Antibody variants against an AraC family regulator from Chitinophaga

The target was an AraC family transcriptional regulator from Chitinophaga, possibly a single domain of it. The site was a mostly helical surface of polar side chains mixed with aromatic and aliphatic ones.

Target sequence: MPVKKTSQDTIRSVGAYIAAHPERRFTIVELSLHFHIRTTALKAAFKAEFGVTIHQYHLQVSMQKARQHLEAGQQVKETALQFGYRHIGNFSRAFKKVHNTPPEAHKQ

The binder was an antibody Fv, with its heavy chain (HC) and light chain (LC) each numbered sequentially.

Starting sequences: VH: EVKLVESEGGLVQPGSSMKFSCTASGFTFSNNWMAWVRQVPGKGLEWVANINQDSSIIDYLDSLKSRFIISRDNAKNILYLQMSSLKSEDTATYYCARRWFVILLDYWGQGTTLTVSS VL: DIVMTQSQKFMSTSVGDRVSVTCKASQNILKFLAWYQQKPGQSPKALIYSADFRDSGVPDRFTGSGSGTDFTLTINNVQSEDLAYFCQQYSSRKLTFGGGTKLEIK

Backbone model:
Amino acid sequence: MPVKKTSQDTIRSVGAYIAAHPERRFTIVELSLHFHIRTTALKAAFKAEFGVTIHQYHLQVSMQKARQHLEAGQQVKETALQFGYRHIGNFSRAFKKVHNTPPEAHKQ
Amino acid sequence: EVKLVESEGGLVQPGSSMKFSCTASGFTFSNNWMAWVRQVPGKGLEWVANINQDSSIIDYLDSLKSRFIISRDNAKNILYLQMSSLKSEDTATYYCARRWFVILLDYWGQGTTLTVSS
Amino acid sequence: DIVMTQSQKFMSTSVGDRVSVTCKASQNILKFLAWYQQKPGQSPKALIYSADFRDSGVPDRFTGSGSGTDFTLTINNVQSEDLAYFCQQYSSRKLTFGGGTKLEIK
């Protein structure tokens, strides 16, 4: 008998899809349509698999990639704009929420 | 500076109970998942349990689920591991760890050793 | 259950060398993999997460690579000390570690 491969494989693929597009913002509706899962089921299954909300997961993914850019020498303001933050202050708060350090601490 | 300090270990007999605590400082404890990991002598690392911010998600290694209880006190910044019906196979160094997001244990305590022997 | 295999338990090397520590997952884990360093008598220290992303303060001589089932930690300019390296995956909020690889520095 096949295990519940399809639903778990699908949810893990949602996580991989978000991680492959770290600069892109996603809505629950877009993911629901893309993966053919109702929004309520998507939220529940994602939380069950990853232990966090889709928003929390996306925030971590985006700030992980942002840190990589900073460590490669990209400026804080340029990085903030790249990830859709019009104000450096908002980027810095999001970054600190994920990394517990300000973006400036990661520049080379 | 993030610090995690486990309580003193000990030598106990099979069938005994023991409770470890881990005092956290240098970060907002209540915003982080926490975990226990053990290292058996001559063997590798084994994840024991994790607990999220408000204790609404708790997971255990399946073989330990009936005997081990993870809990936390966010007002005191303390993580706990209650262990009962201890067996010789539970002999290990136990580490308190901060689980950063779902992927990484980014800070570890120095470890505390439990020996279960007759 | 996902089994993480580090087939090389011991590796001999010299200061300044480049070494590669390998880790294989029993099934596809995408990039959900971390690497840890442990010195004798000390607790593990995080090095790499998401397969190739260095944790804060980790020198760039440590490089993670791979996805799916085959992962590598590359250590350039090996420093003195006997050190152990562990890989770790996560799935459904649970963690599984590899058996570890110990470097013997000559």

Every structure and effect reported here came from a computed prediction of the interface, not from measurement. Each step edited the best design so far, called the template.

At the start, LC Phe32, LC Tyr90 and HC Val102 gathered around target Phe50, while LC Leu30 and Phe32 lay against target Arg12. HC Trp100, LC Tyr49 and LC Phe53 met the helix carrying target Gln64.

In step 1, LC Y90A was predicted to be very harmful to binding. The CDR-L3 tyrosine had rested against target Phe50, and with alanine the antibody could not be placed reliably. A methyl group probably left too much of the ring's space empty.

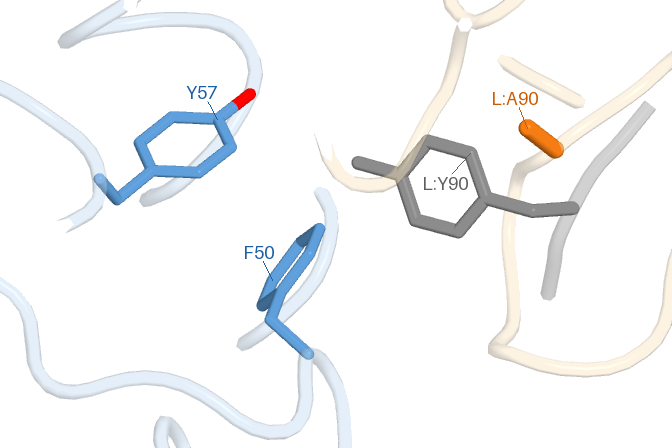
LC Y90A is shown near target Phe50 and Tyr57, with the old side chain gray, the new one orange and target residues blue. Here and below, any dashes link polar atoms that lie close in one sampled model; the text goes by what most predictions agree on, which may be fewer bonds.

When the binder carried HC R98L and LC R93K in step 2, its predicted affinity fell sharply. HC Arg98 had made no consistent target contact, whereas LC Arg93 had hydrogen-bonded to the backbone of target Ala48. No dependable complex emerged. Lysine may have missed that bond, or leucine may have disturbed CDR-H3.

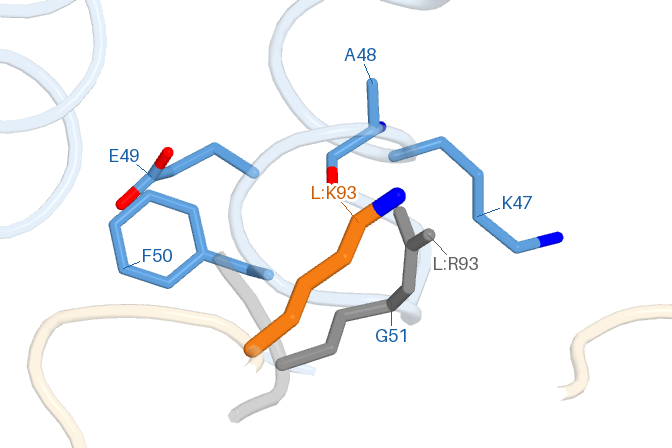
LC R93K is overlaid on the template's pose beside target Lys47 through Gly51.

In step 3, modelled affinity after HC F101N and LC S56H stood about level with the template's. HC Asn101 only grazed target Gln60, where phenylalanine had packed. LC His56 lay against target Arg67 and Glu71 and hydrogen-bonded to the arginine, which serine had only brushed. A loss and a gain may have cancelled, and neither edit was kept.

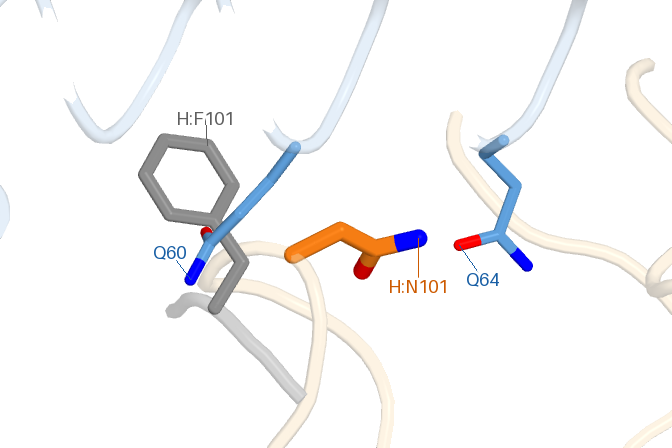
HC F101N is shown near target Gln60 and Gln64, with the old binder overlaid on the new pose.

Step 4 evaluated LC Y90W with LC S91Q, and the prediction was strongly unfavorable. The old residues had supplied packing against target Phe50 and a hydrogen bond to target Arg12. Both replacements were larger and may have crowded CDR-L3, but the variant's placement was too uncertain to tell.

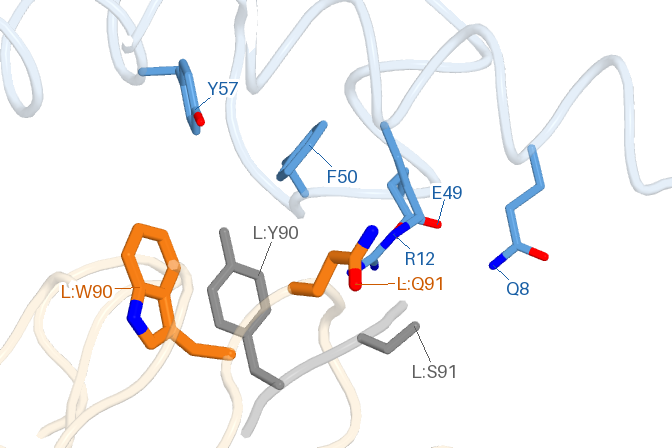
LC Y90W and S91Q are overlaid on the template's pose near target Gln8, Arg12 and Phe50.

In step 5, LC L30Q with LC S56G was computed to be very damaging to binding. Leu30 had leaned on target Arg12, while Ser56 had hardly reached the target. Glutamine may have covered the arginine's hydrocarbon stem poorly, or glycine may have loosened CDR-L2, though no trustworthy structure showed either.

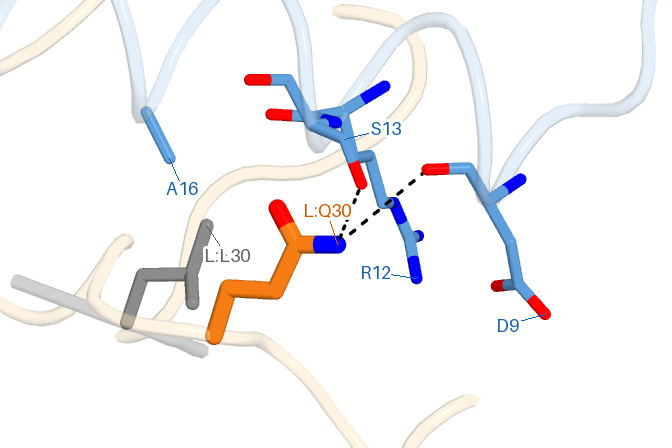
LC L30Q is shown with target Asp9, Arg12, Ser13 and Ala16.

With HC F101R and LC Y49F in step 6, expected affinity dropped steeply. HC Phe101 had packed against target Gln60, and the framework residue LC Tyr49 against target Gln64. The variant had no clear binding mode, and the effects of the added charge and the missing hydroxyl could not be separated.

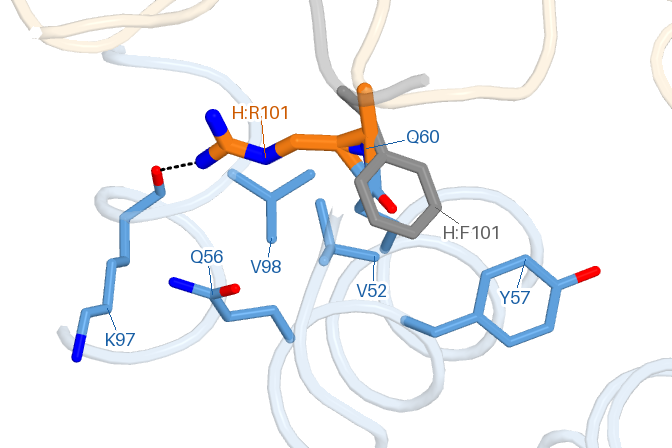
HC F101R is shown near target Val52, Tyr57 and Gln60.

In step 7, predicted affinity after HC W100L and LC F32L stood far below the template's. The tryptophan had spanned target Gln60, Gln64, Val98 and His99, and the phenylalanine had bridged target Arg12 and Phe50. The antibody no longer docked convincingly, perhaps because leucines lack such broad, flat faces.

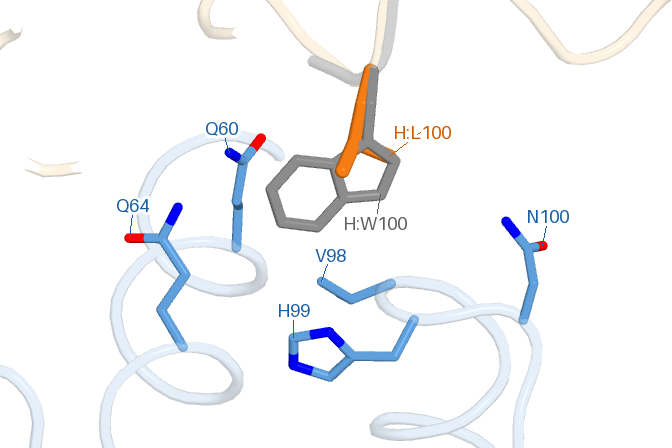
HC W100L is overlaid on the template's pose near target Gln60, Gln64, Val98 and His99.

Step 8 assessed HC F101R with LC Y49L, and the computed verdict was strongly unfavorable. Packing against target Gln60 and Gln64 gave way to an unresolved placement. Arginine was a suspect because step 6 shared it, but both steps also replaced LC Tyr49.

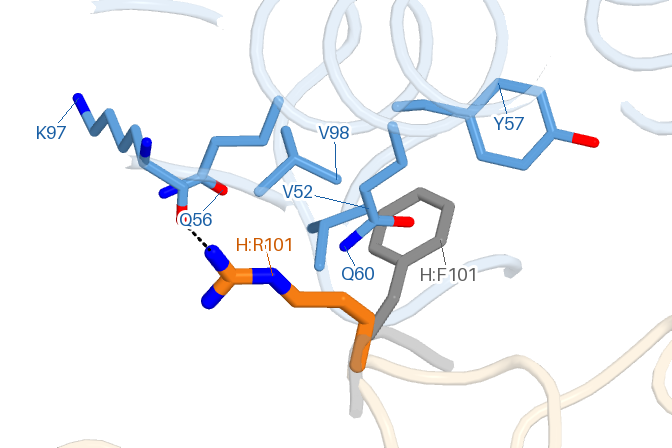
HC F101R is shown with target Gln56, Tyr57, Gln60 and Val98.

In step 9, LC F53Y with LC S91T was predicted to harm binding severely. Phe53 had lain across target Gln64, Arg67 and Gln68, and Ser91 had hydrogen-bonded to target Arg12. Adding just a hydroxyl and a methyl left no reliable complex, which the contacts did not explain. The starting design remained the template.

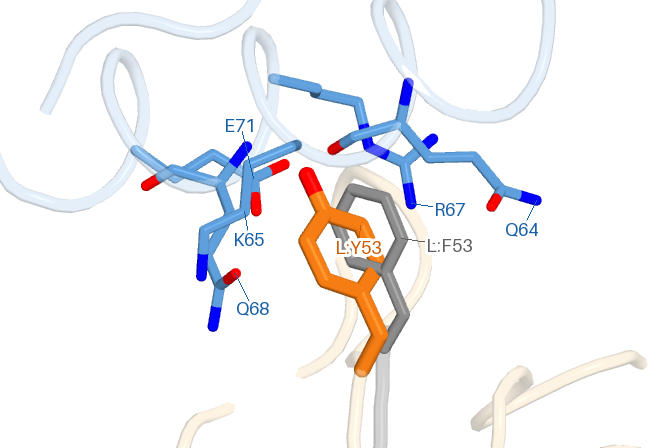
LC F53Y is overlaid on the template's pose near target Gln64, Arg67 and Gln68.

When the binder carried LC F53N in step 10, its predicted affinity rose. The ring's packing against target Gln64, Arg67 and Gln68 was exchanged for a hydrogen bond to target Lys65. Hydrogen bonds also appeared from LC Ser56 to target Glu71, LC Tyr90 to the target Phe50 backbone, and LC Ser91 to target Gln8. A small amide plausibly suited this polar helix face and let the light chain settle. This variant became the template.

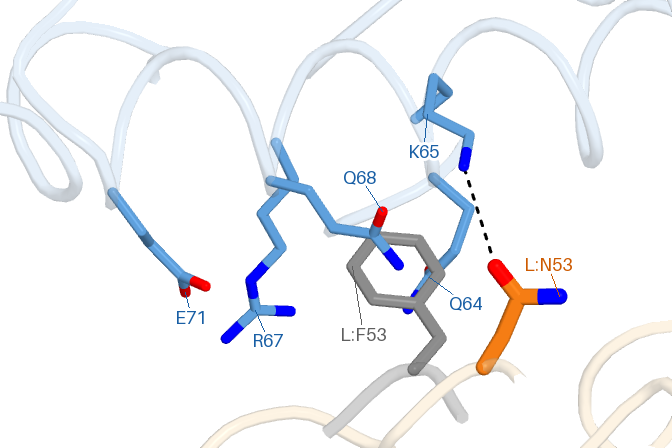
LC F53N is shown with target Gln64, Lys65, Arg67, Gln68 and Glu71.

In step 11, modelled affinity after LC I29T and LC Y90F stood above the template's. Thr29 lost the backbone hydrogen bond that isoleucine had made to target Arg12. Phe90 kept its own backbone bond to that arginine and its packing against target Phe50, but gave up the tyrosine's bonds to the backbone of target Glu49 and Phe50. LC Ser56 also lost its bond to target Glu71. These losses did not explain the gain, although they suggested that the hydroxyl at LC 90 was dispensable. Both edits were carried forward.

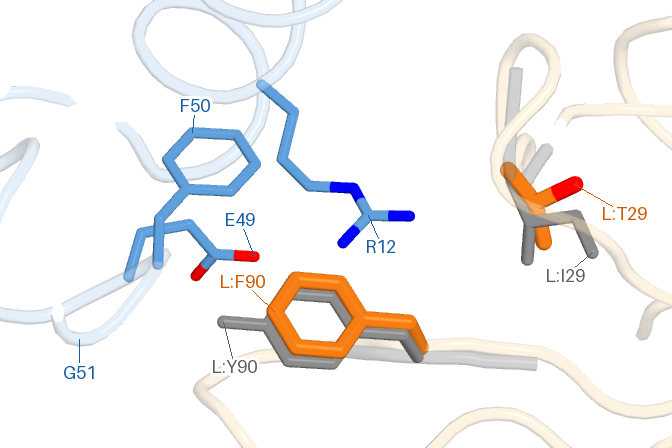
LC Y90F and I29T are shown with target Arg12, Glu49, Phe50 and Gly51.

Step 12 evaluated HC N32L with LC F32W, and the prediction was unfavorable. HC Leu32 lost the asparagine's faint contact with target Asn100. LC Trp32 covered target Arg12, Gly15, Ala16 and Phe50, as phenylalanine had, and LC Ser56 regained its bond to target Glu71. The contacts offered no clear cause, and the template was unchanged.

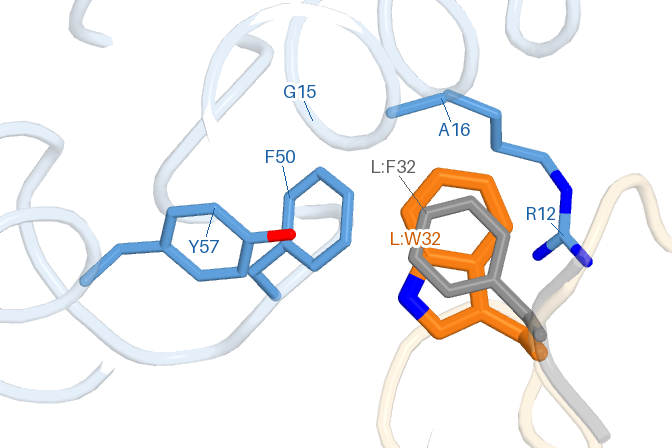
LC F32W is shown with target Arg12, Gly15, Ala16 and Phe50.

In step 13, HC W100L with LC F32I was computed to be very harmful to binding. HC Leu100 only skimmed the target, where tryptophan had packed against target Gln64, Val98 and His99. LC Ile32 still reached target Arg12 and Phe50 but lost Gly15 and Ala16. New hydrogen bonds from LC Thr29 and Asp55 apparently could not make up for the missing rings.

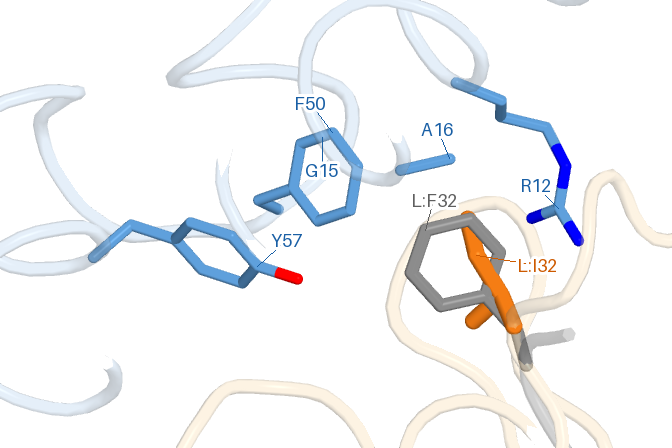
LC F32I is shown with target Arg12, Gly15, Ala16 and Phe50.

With LC T29I and LC F32Y in step 14, expected affinity rose. The restored Ile29 made only glancing contact with target Arg12, like threonine before it. Tyr32 kept the packing against target Arg12 and Phe50, and traded that against Gly15 and Ala16 for hydrogen bonds to the backbone of target Arg12 and Ala16. Those bonds were a plausible source of the gain, though neither edit was tested alone. Both entered the template.

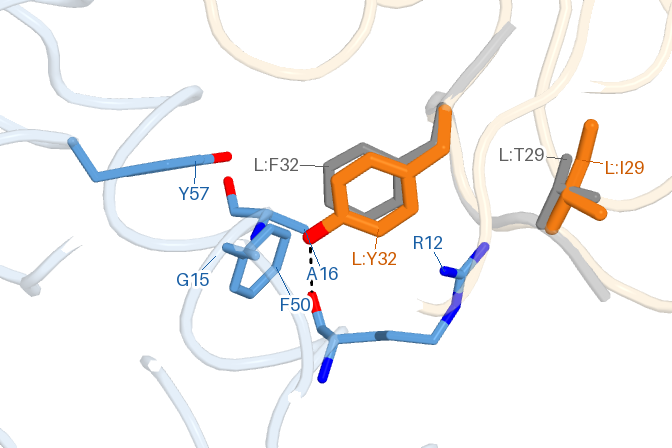
LC F32Y and T29I are shown with target Arg12, Gly15, Ala16 and Phe50.

In step 15, predicted affinity after LC F90L stood far below the template's. Phe90 had pressed against target Phe50 while its backbone bonded to target Arg12, and leucine left the complex poorly defined. Together with step 1, this suggested that the position needed an aromatic ring and that hydrophobicity alone was insufficient.

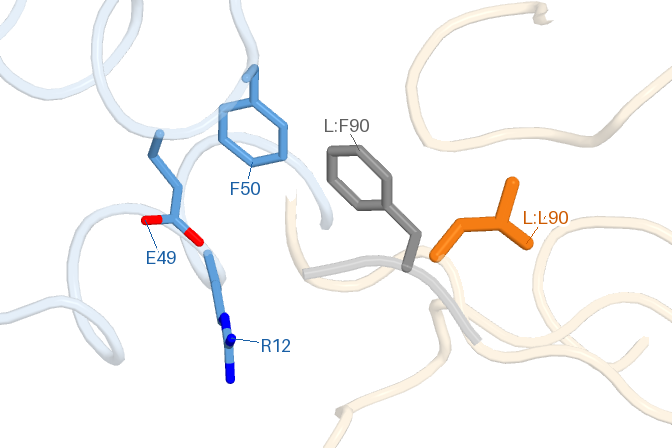
LC F90L is shown with target Arg12, Glu49 and Phe50.

The best design was the template from step 14, which differed from the start by LC F32Y, F53N and Y90F. It had a confidently modelled interface and was predicted to bind far better than the start.

Final sequences: VH: EVKLVESEGGLVQPGSSMKFSCTASGFTFSNNWMAWVRQVPGKGLEWVANINQDSSIIDYLDSLKSRFIISRDNAKNILYLQMSSLKSEDTATYYCARRWFVILLDYWGQGTTLTVSS VL: DIVMTQSQKFMSTSVGDRVSVTCKASQNILKYLAWYQQKPGQSPKALIYSADNRDSGVPDRFTGSGSGTDFTLTINNVQSEDLAYFCQQFSSRKLTFGGGTKLEIK

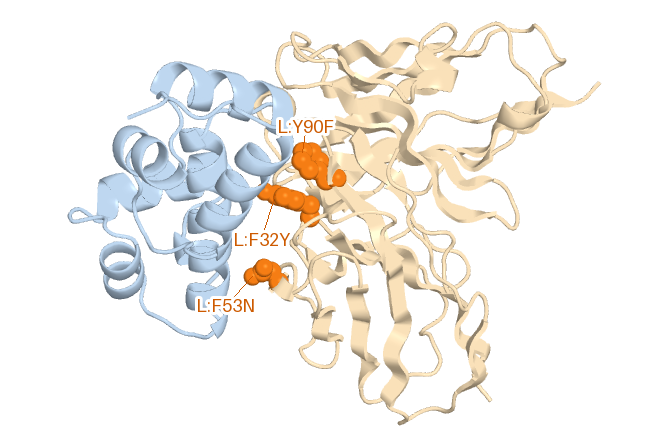
The final complex is shown with the target pale blue, the binder pale orange and the side chains that differ from the start as orange spheres.

Overall, the predictions favored aromatic rings around target Phe50 and Arg12: phenylalanine at LC 90, and tyrosine at LC 32, where a hydroxyl could reach the target backbone. Beside the polar helix face they favored asparagine over phenylalanine at LC 53, although its bond to target Lys65 was not among the final contacts. The best design also retained HC Trp100 and LC Tyr49 against target Gln64, HC Phe101 against target Tyr57, Gln60 and Val61, and LC Leu30 against target Arg12. LC Ser91, Ser92 and Arg93 provided hydrogen bonds across target Gln8, Glu49 and Ala48.

The clearest thing to avoid was an aliphatic side chain at LC 90. On the weaker evidence of paired edits, the predictions also disfavored aliphatic residues at LC 32 and HC 100, tryptophan at LC 32 or 90, arginine at HC 101, and larger replacements for LC Ser91.